The target is a DUF2247 family protein from Pseudomonas citronellolis, possibly a single domain of it.

Target sequence: MVLDGGFCFSEAPWLGWGDIAYGLEHGFLSPVGVVEYAVEGLSAESPVEEYELACMTGDDASDVRECVGRLAASSAQDIEEAKKSWIFLIFLWVFNNKNKYRDPLGVLRSCMRILIIQSLLLL

Starting minibinder: MSRRSSAEELIEAVQDLERSGKPGGEQREEIREIIVRIRRRRNRSRTQRRYRARARRRFERFD

A model of the two together, with the target as the first chain:
Amino acid sequence: MVLDGGFCFSEAPWLGWGDIAYGLEHGFLSPVGVVEYAVEGLSAESPVEEYELACMTGDDASDVRECVGRLAASSAQDIEEAKKSWIFLIFLWVFNNKNKYRDPLGVLRSCMRILIIQSLLLL
Amino acid sequence: MSRRSSAEELIEAVQDLERSGKPGGEQREEIREIIVRIRRRRNRSRTQRRYRARARRRFERFD
């Protein structure tokens, strides 16, 4: 399932670019979602790579992936913390949108199999 | 000089807005408008060769 970038920005302000790269890699964000996330966070303190992302569109998917890779490389990455963040976002997204799913619990179960099997710390 | 990147253009615009002292919501809205214009320009440039647009640019510099 693919989450909106604006949703991720507003609900999980602690995300780093390593976390964004993880979500992009596993299909929780699209290149469009990454661009929207960058736009939401843009400020005078933002590095040039974030401005580059903000100028992109969905037609720039390979450039988006490359740019995110550069941003993520400068960040420490904790895969387990990334999984916890995406579990939170997916739960919150499905909860907020439960009326849009024919089987919301089935959607959560499918997502959790991908994330929880690799992490036995979700208690 | 005249080859300022889209990112450099956006950086300058954001800095100017920050110095303006405008409310944060107004700044966000203007940033989004600038991004839309940049993206449209990038799309036109991608589909058209720069040298072909050069002659037209001399007579249609009002975009």

Nothing here is measured in a lab: every structure and every effect is a computational prediction.

## Design 1: L10A/I35T

In the binder's first helix, Leu10 rests against target Tyr51 and Cys55; in its second, Ile35 lies on target Val39 and Ala54. With L10A/I35T, the modelled interface deteriorates sharply. Ala10 reaches only Tyr51 and Thr35 only Val39, so lost hydrophobic packing is a likely cause. The starting sequence remains the parent.

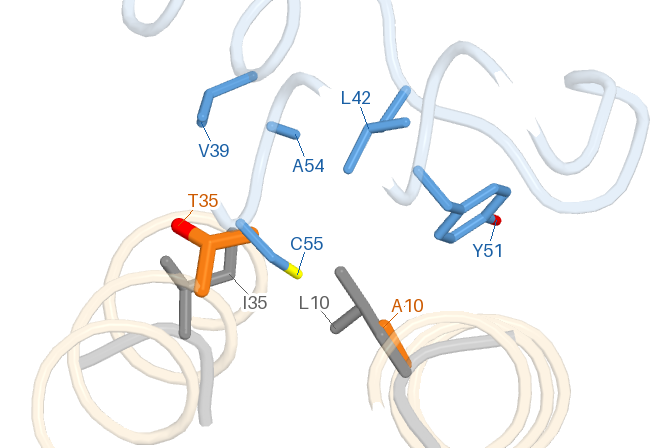
L10A/I35T near target Val39, Tyr51, Ala54 and Cys55, with old side chains gray, new ones orange and target residues blue. Only one of the repeated predictions is pictured each time, with dashes for its possible hydrogen bonds; the description keeps to bonds found in a majority of the models.

## Design 2: R32H/R46N

Both arginines form salt bridges from the second helix, Arg32 with target Glu40 and Arg46 with target Asp59 and Asp60. The pair of substitutions brings a large predicted loss and is dropped. His32 and Asn46 only graze the target, and binder Arg42 also loses its bridge to Asp60. This acidic surface probably needs long, positively charged partners.

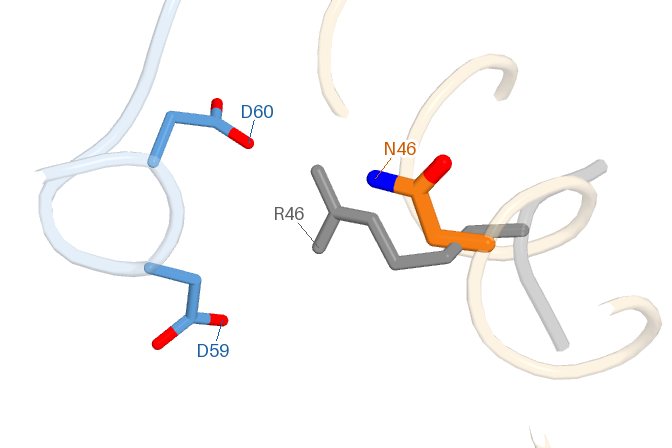
R46N beside target Asp59 and Asp60.

## Design 3: I35V/R39M

Ile35 is shortened along with a substitution one turn away at Arg39, which hydrogen-bonds to the backbone of target Ala54 and Met56 and leans on Thr57. The predicted effect is strongly negative, so the parent stands. Val35 loses Ala54, while Met39 keeps Thr57 but neither hydrogen bond. Methionine's side chain has no donor to offer backbone carbonyls, which may explain much of the loss.

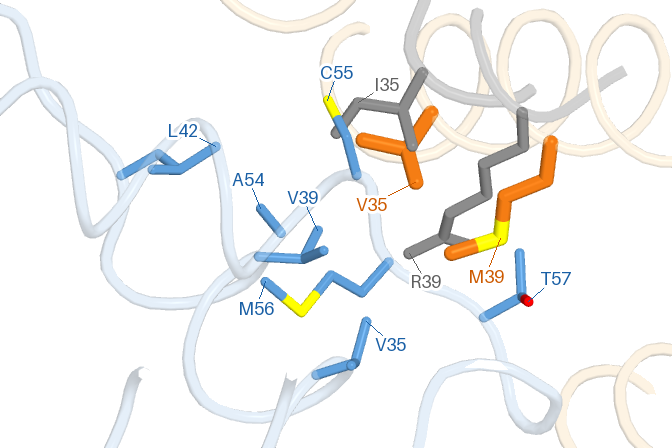
I35V/R39M near target Val39, Ala54, Met56 and Thr57.

## Design 4: S5D/I11R

In the first helix, Ser5 has no lasting target contact, while Ile11 sits against target Val48 and Tyr51. Together, the substitutions are predicted to stabilize the complex, and this design becomes the parent sequence.

Asp5 stays clear of the target, and Arg11 keeps only Tyr51. Elsewhere, binder Arg3 gains a salt bridge to target Asp63, and binder Gln15 meets target Ala44. The helix may settle differently, but the direct contacts of the new residues do not explain the gain.

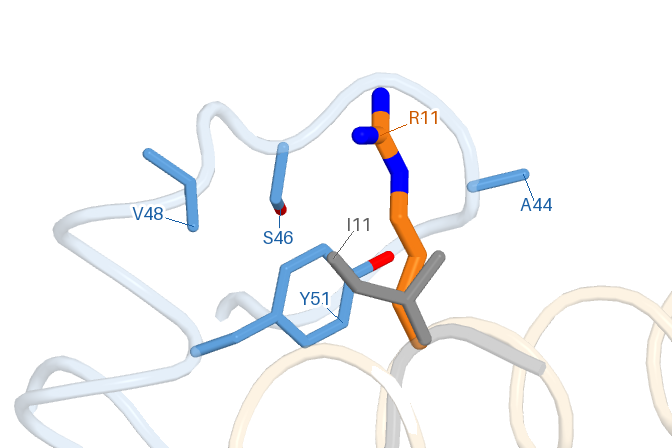
I11R beside target Val48 and Tyr51.

## Design 5: R3L/E8L

Near the start of the first helix, Arg3 touches target Met56 and pairs with Asp63, whereas Glu8 has no steady partner. The modelled interface improves with the two leucines, and both pass into the new parent sequence.

Leu3 lies against target Glu52 and Met56, and Leu8 covers Val48. Added nonpolar contact, or one less negative charge near an acidic target, may outweigh the lost salt bridge. Binder Ser6 and Ile35 also lose their respective contacts with target Cys55 and Ala54.

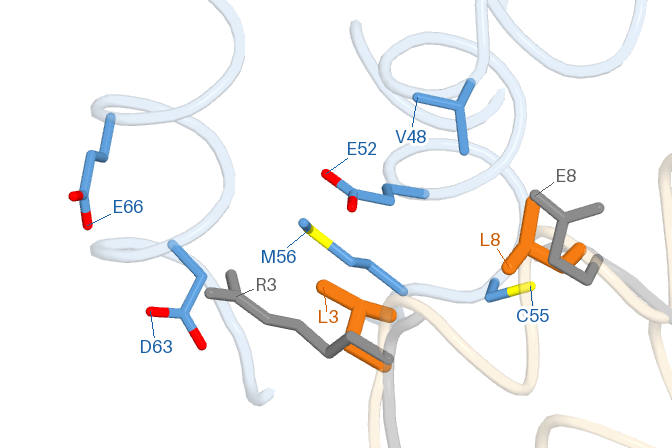
R3L/E8L near target Val48, Glu52, Met56 and Asp63.

## Design 6: I35V/N43S

Ile35 now contacts only target Val39, and Asn43, further along the second helix, just brushes target Asp59. This combination is predicted to be harmless, but with no gain the parent is retained. Val35 still reaches Val39, and Ser43 gives up little. Valine's tolerance here points toward R39M as the main problem in design 3, although that design had a different parent.

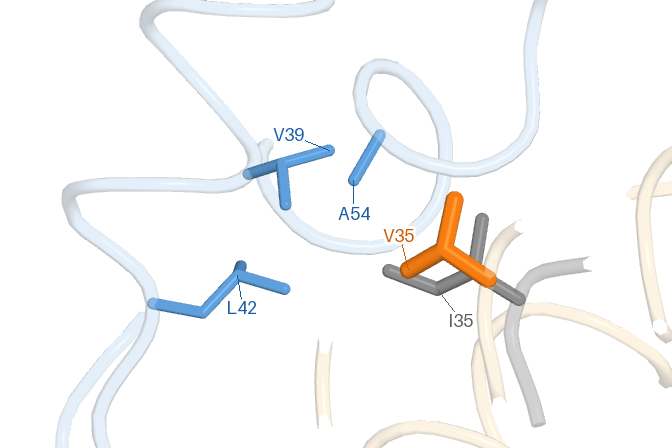
I35V beside target Val39, Leu42 and Ala54.

## Design 7: R4Q/R39Y

In the parent's first helix, Arg4 lies on target Val48 and forms a salt bridge with Glu52. Arg39 still bonds to the target backbone at Ala54 and Met56. Replacing both is predicted to be harmful, and neither substitution is kept.

Gln4 scarcely reaches Glu52. Tyr39 keeps the Ala54 bond and touches Cys55 and Thr57, but misses Met56. The extra packing apparently cannot repay the lost charges and hydrogen bond.

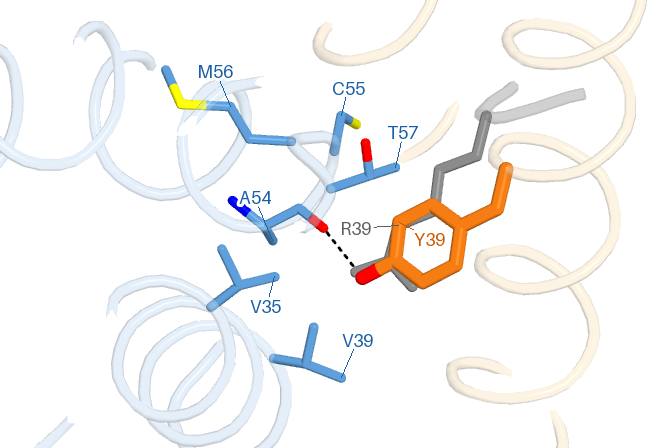
R39Y near target Ala54, Cys55, Met56 and Thr57.

## Design 8: L8V/R11Q

Leu8 covers target Val48, and Arg11, one turn on, rests on target Tyr51. The predicted effect is neutral, leaving the parent in place. Val8 loses steady contact, while Gln11 still meets Tyr51. Neither the Leu8 contact nor the charge of Arg11 seems essential, even though both arrived in designs with predicted gains.

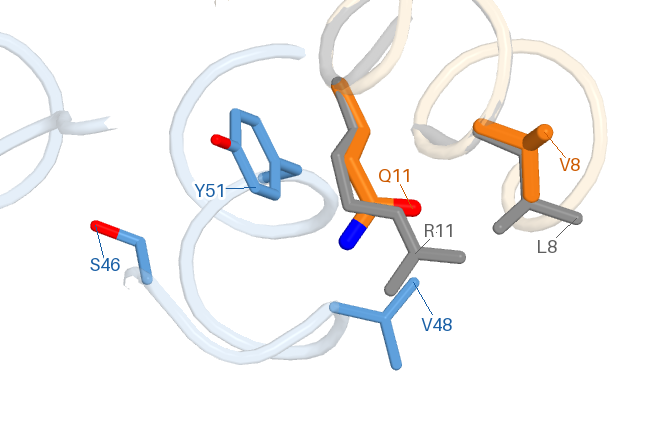
L8V/R11Q beside target Val48 and Tyr51.

## Design 9: A7V/E18W

Ala7, in the first helix, fits against target Tyr51 and Glu52. Further along, Glu18 touches target Ala44 and hydrogen-bonds to its backbone, close to the like-charged Glu45. These substitutions are predicted to destabilize the complex greatly and are discarded.

Val7 keeps the same neighbors, but binder Leu3 loses Met56 and Arg4 loses Val48 and its Glu52 bridge, as if the branched side chain displaced the helix end. Trp18 removes the charge repulsion but also the hydrogen bond, so either substitution could be responsible.

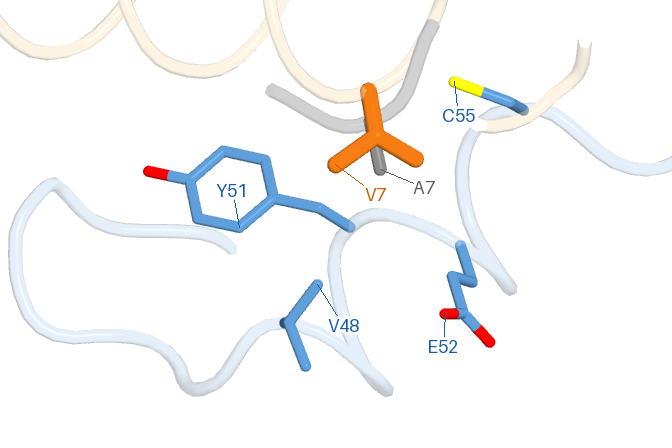
A7V beside target Tyr51 and Glu52.

## Design 10: A7R/R39Y

Arginine replaces the small Ala7 against target Tyr51 and Glu52, and tyrosine again replaces Arg39 at the Ala54 and Met56 backbone. The predicted loss is severe, and the parent stays. No reliable bound arrangement emerges, so new contacts cannot be read. Since Tyr39 still allowed one in design 7, crowding by Arg7 is a plausible cause.

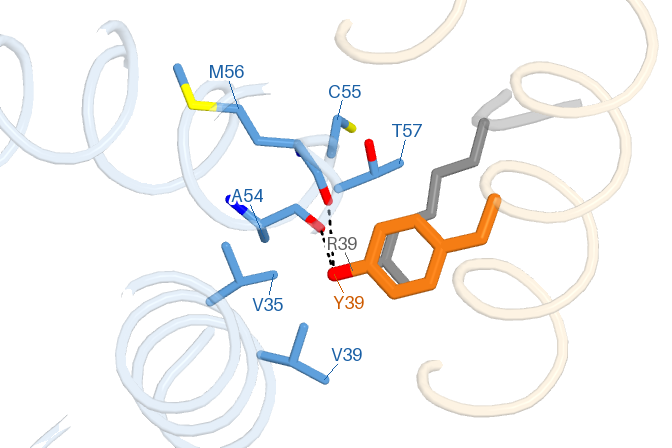
The R39Y site near target Ala54, Met56 and Thr57.

## Design 11: L10R/N43K

Leu10 now nestles among target Leu42, Tyr51 and Cys55, while Asn43 only skims target Asp59. With both made basic, the modelled interface deteriorates drastically, and the design is set aside. The binder's placement becomes uncertain. Burying a charge in the hydrophobic patch at position 10 is a likelier cause than altering peripheral position 43.

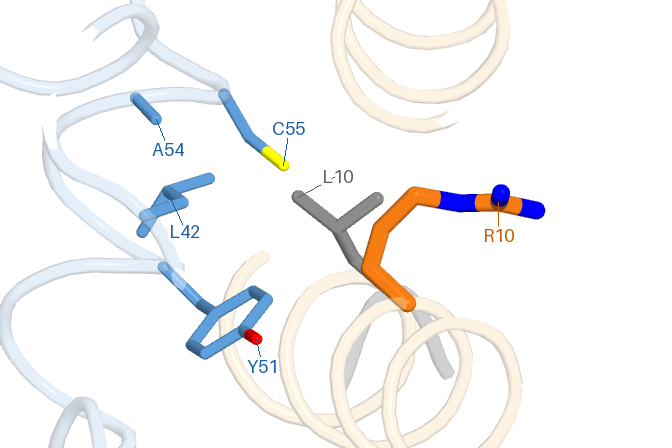
The L10R site among target Leu42, Tyr51 and Cys55.

## Design 12: I35F/R39V

Ile35, on target Val39, becomes aromatic, and Arg39, bonded to the target's Ala54 and Met56 backbone, becomes short and nonpolar. The predicted effect is heavily negative, so neither is carried forward. The binder has no dependable position on the target. Valine cannot supply arginine's hydrogen bonds, and phenylalanine may be too bulky, but their shares cannot be separated.

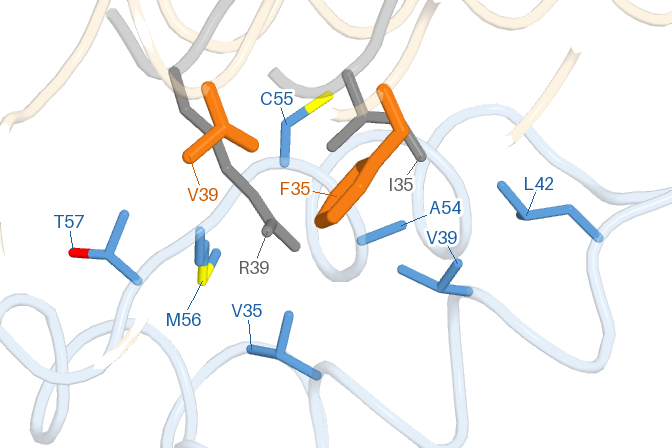
The I35F/R39V sites near target Val39, Ala54 and Met56.

## Design 13: R4D/R11L

Arg4 contacts target Val48 and pairs with Glu52, and Arg11 lies along target Tyr51. This design shows a predicted loss, and the parent is unchanged. Asp4 puts a negative charge beside Glu52, while Leu11 preserves the Tyr51 contact. Given that position 11 also accepts glutamine, the charge reversal is the likelier cause.

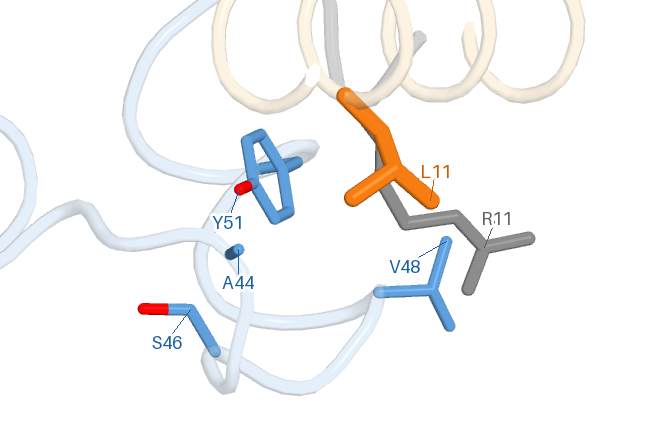
R11L beside target Val48 and Tyr51.

## Design 14: A7P/R42M

Ala7 faces target Tyr51 and Glu52. In the second helix, Arg42 hydrogen-bonds to the target's Cys55 backbone and forms a salt bridge with Asp60. The substitutions are predicted to be very harmful and are not retained.

Pro7 holds its contacts, but binder Leu3 loses Glu52 and Met56, and Arg4 loses Val48, perhaps because proline distorts the helix. Met42 touches Cys55 but makes neither polar interaction.

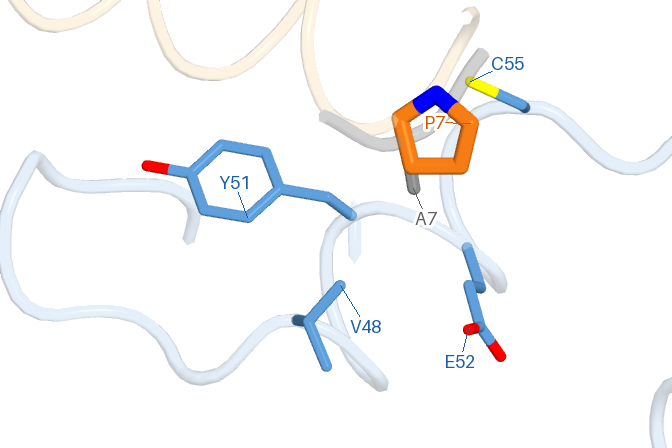
A7P beside target Tyr51 and Glu52.

## Design 15: L3A/R39A

Leu3 lies on target Glu52 and Met56, and Arg39 engages target Ala54, Met56 and Thr57. Trimming both to alanine gives a large predicted loss, so the parent is kept. Ala3 hardly reaches Glu52, and Ala39 only grazes Thr57. Both are probably too short to replace the lost packing and hydrogen bonds.

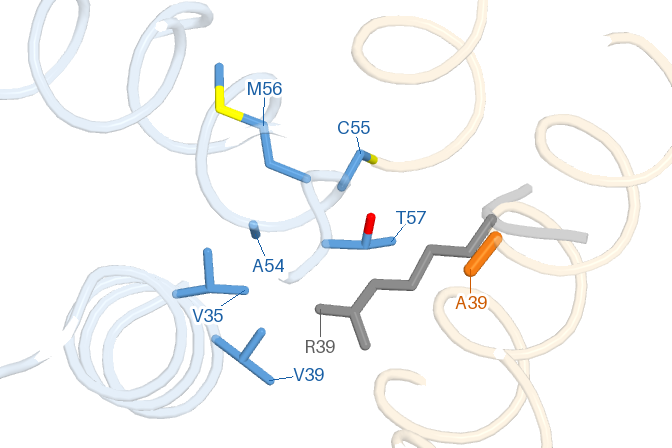
R39A near target Ala54, Met56 and Thr57.

## Design 16: L10F/R11G

Leu10 occupies the patch formed by target Leu42, Tyr51 and Cys55, and neighboring Arg11 rests on Tyr51. The modelled interface is essentially unchanged, and the parent remains. Phe10 keeps all three contacts, while Gly11 makes almost none. Position 10 appears to need hydrophobic bulk rather than leucine specifically, and the side chain at 11 seems dispensable, unless the two effects cancel.

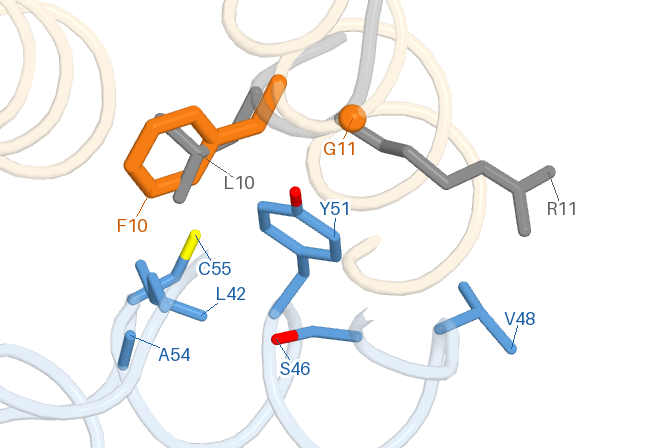
L10F/R11G near target Leu42, Tyr51 and Cys55.

## What the predictions favor

Design 5 is the best overall, carrying R3L/S5D/E8L/I11R. Its interface is confidently modelled, with a large predicted gain over the start.

Final sequence: MSLRDSALELREAVQDLERSGKPGGEQREEIREIIVRIRRRRNRSRTQRRYRARARRRFERFD

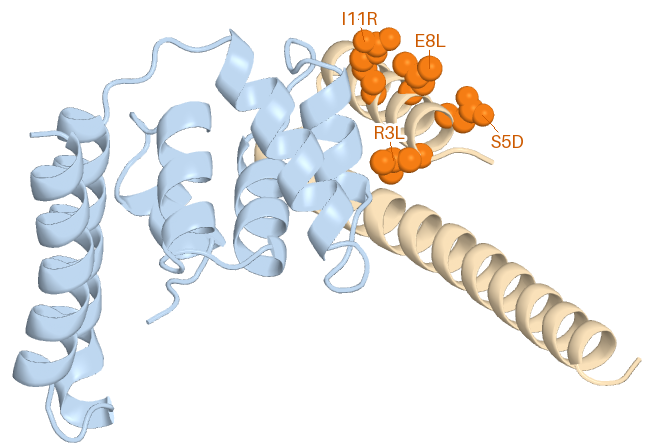
The final complex, with the target pale blue, the binder pale orange and the substituted side chains as orange spheres.

Because substitutions come in pairs, preferences at single positions are inferences. On the binder's first helix, the predictions favor leucine or phenylalanine at 10 against target Leu42, Tyr51 and Cys55, and a small alanine at 7. Leucine at 3 suits target Met56, and arginine at 4 complements target Glu52. Positions 8 and 11 are more forgiving.

On the second helix, they favor isoleucine or valine at 35 against target Val39, and arginines at 32, 42 and 46 for target Glu40, Asp59 and Asp60. Arg39 satisfies the target backbone at Ala54 and Met56, and every design replacing it shows a predicted loss. Arg28 bonds to the target backbone at Val39, Glu40 and Leu42, though it is never substituted.

The changes to avoid are bulk or proline at binder position 7, a small or charged residue at 10, an acid at 4, and loss of the arginines that meet the target's backbone and acidic side chains.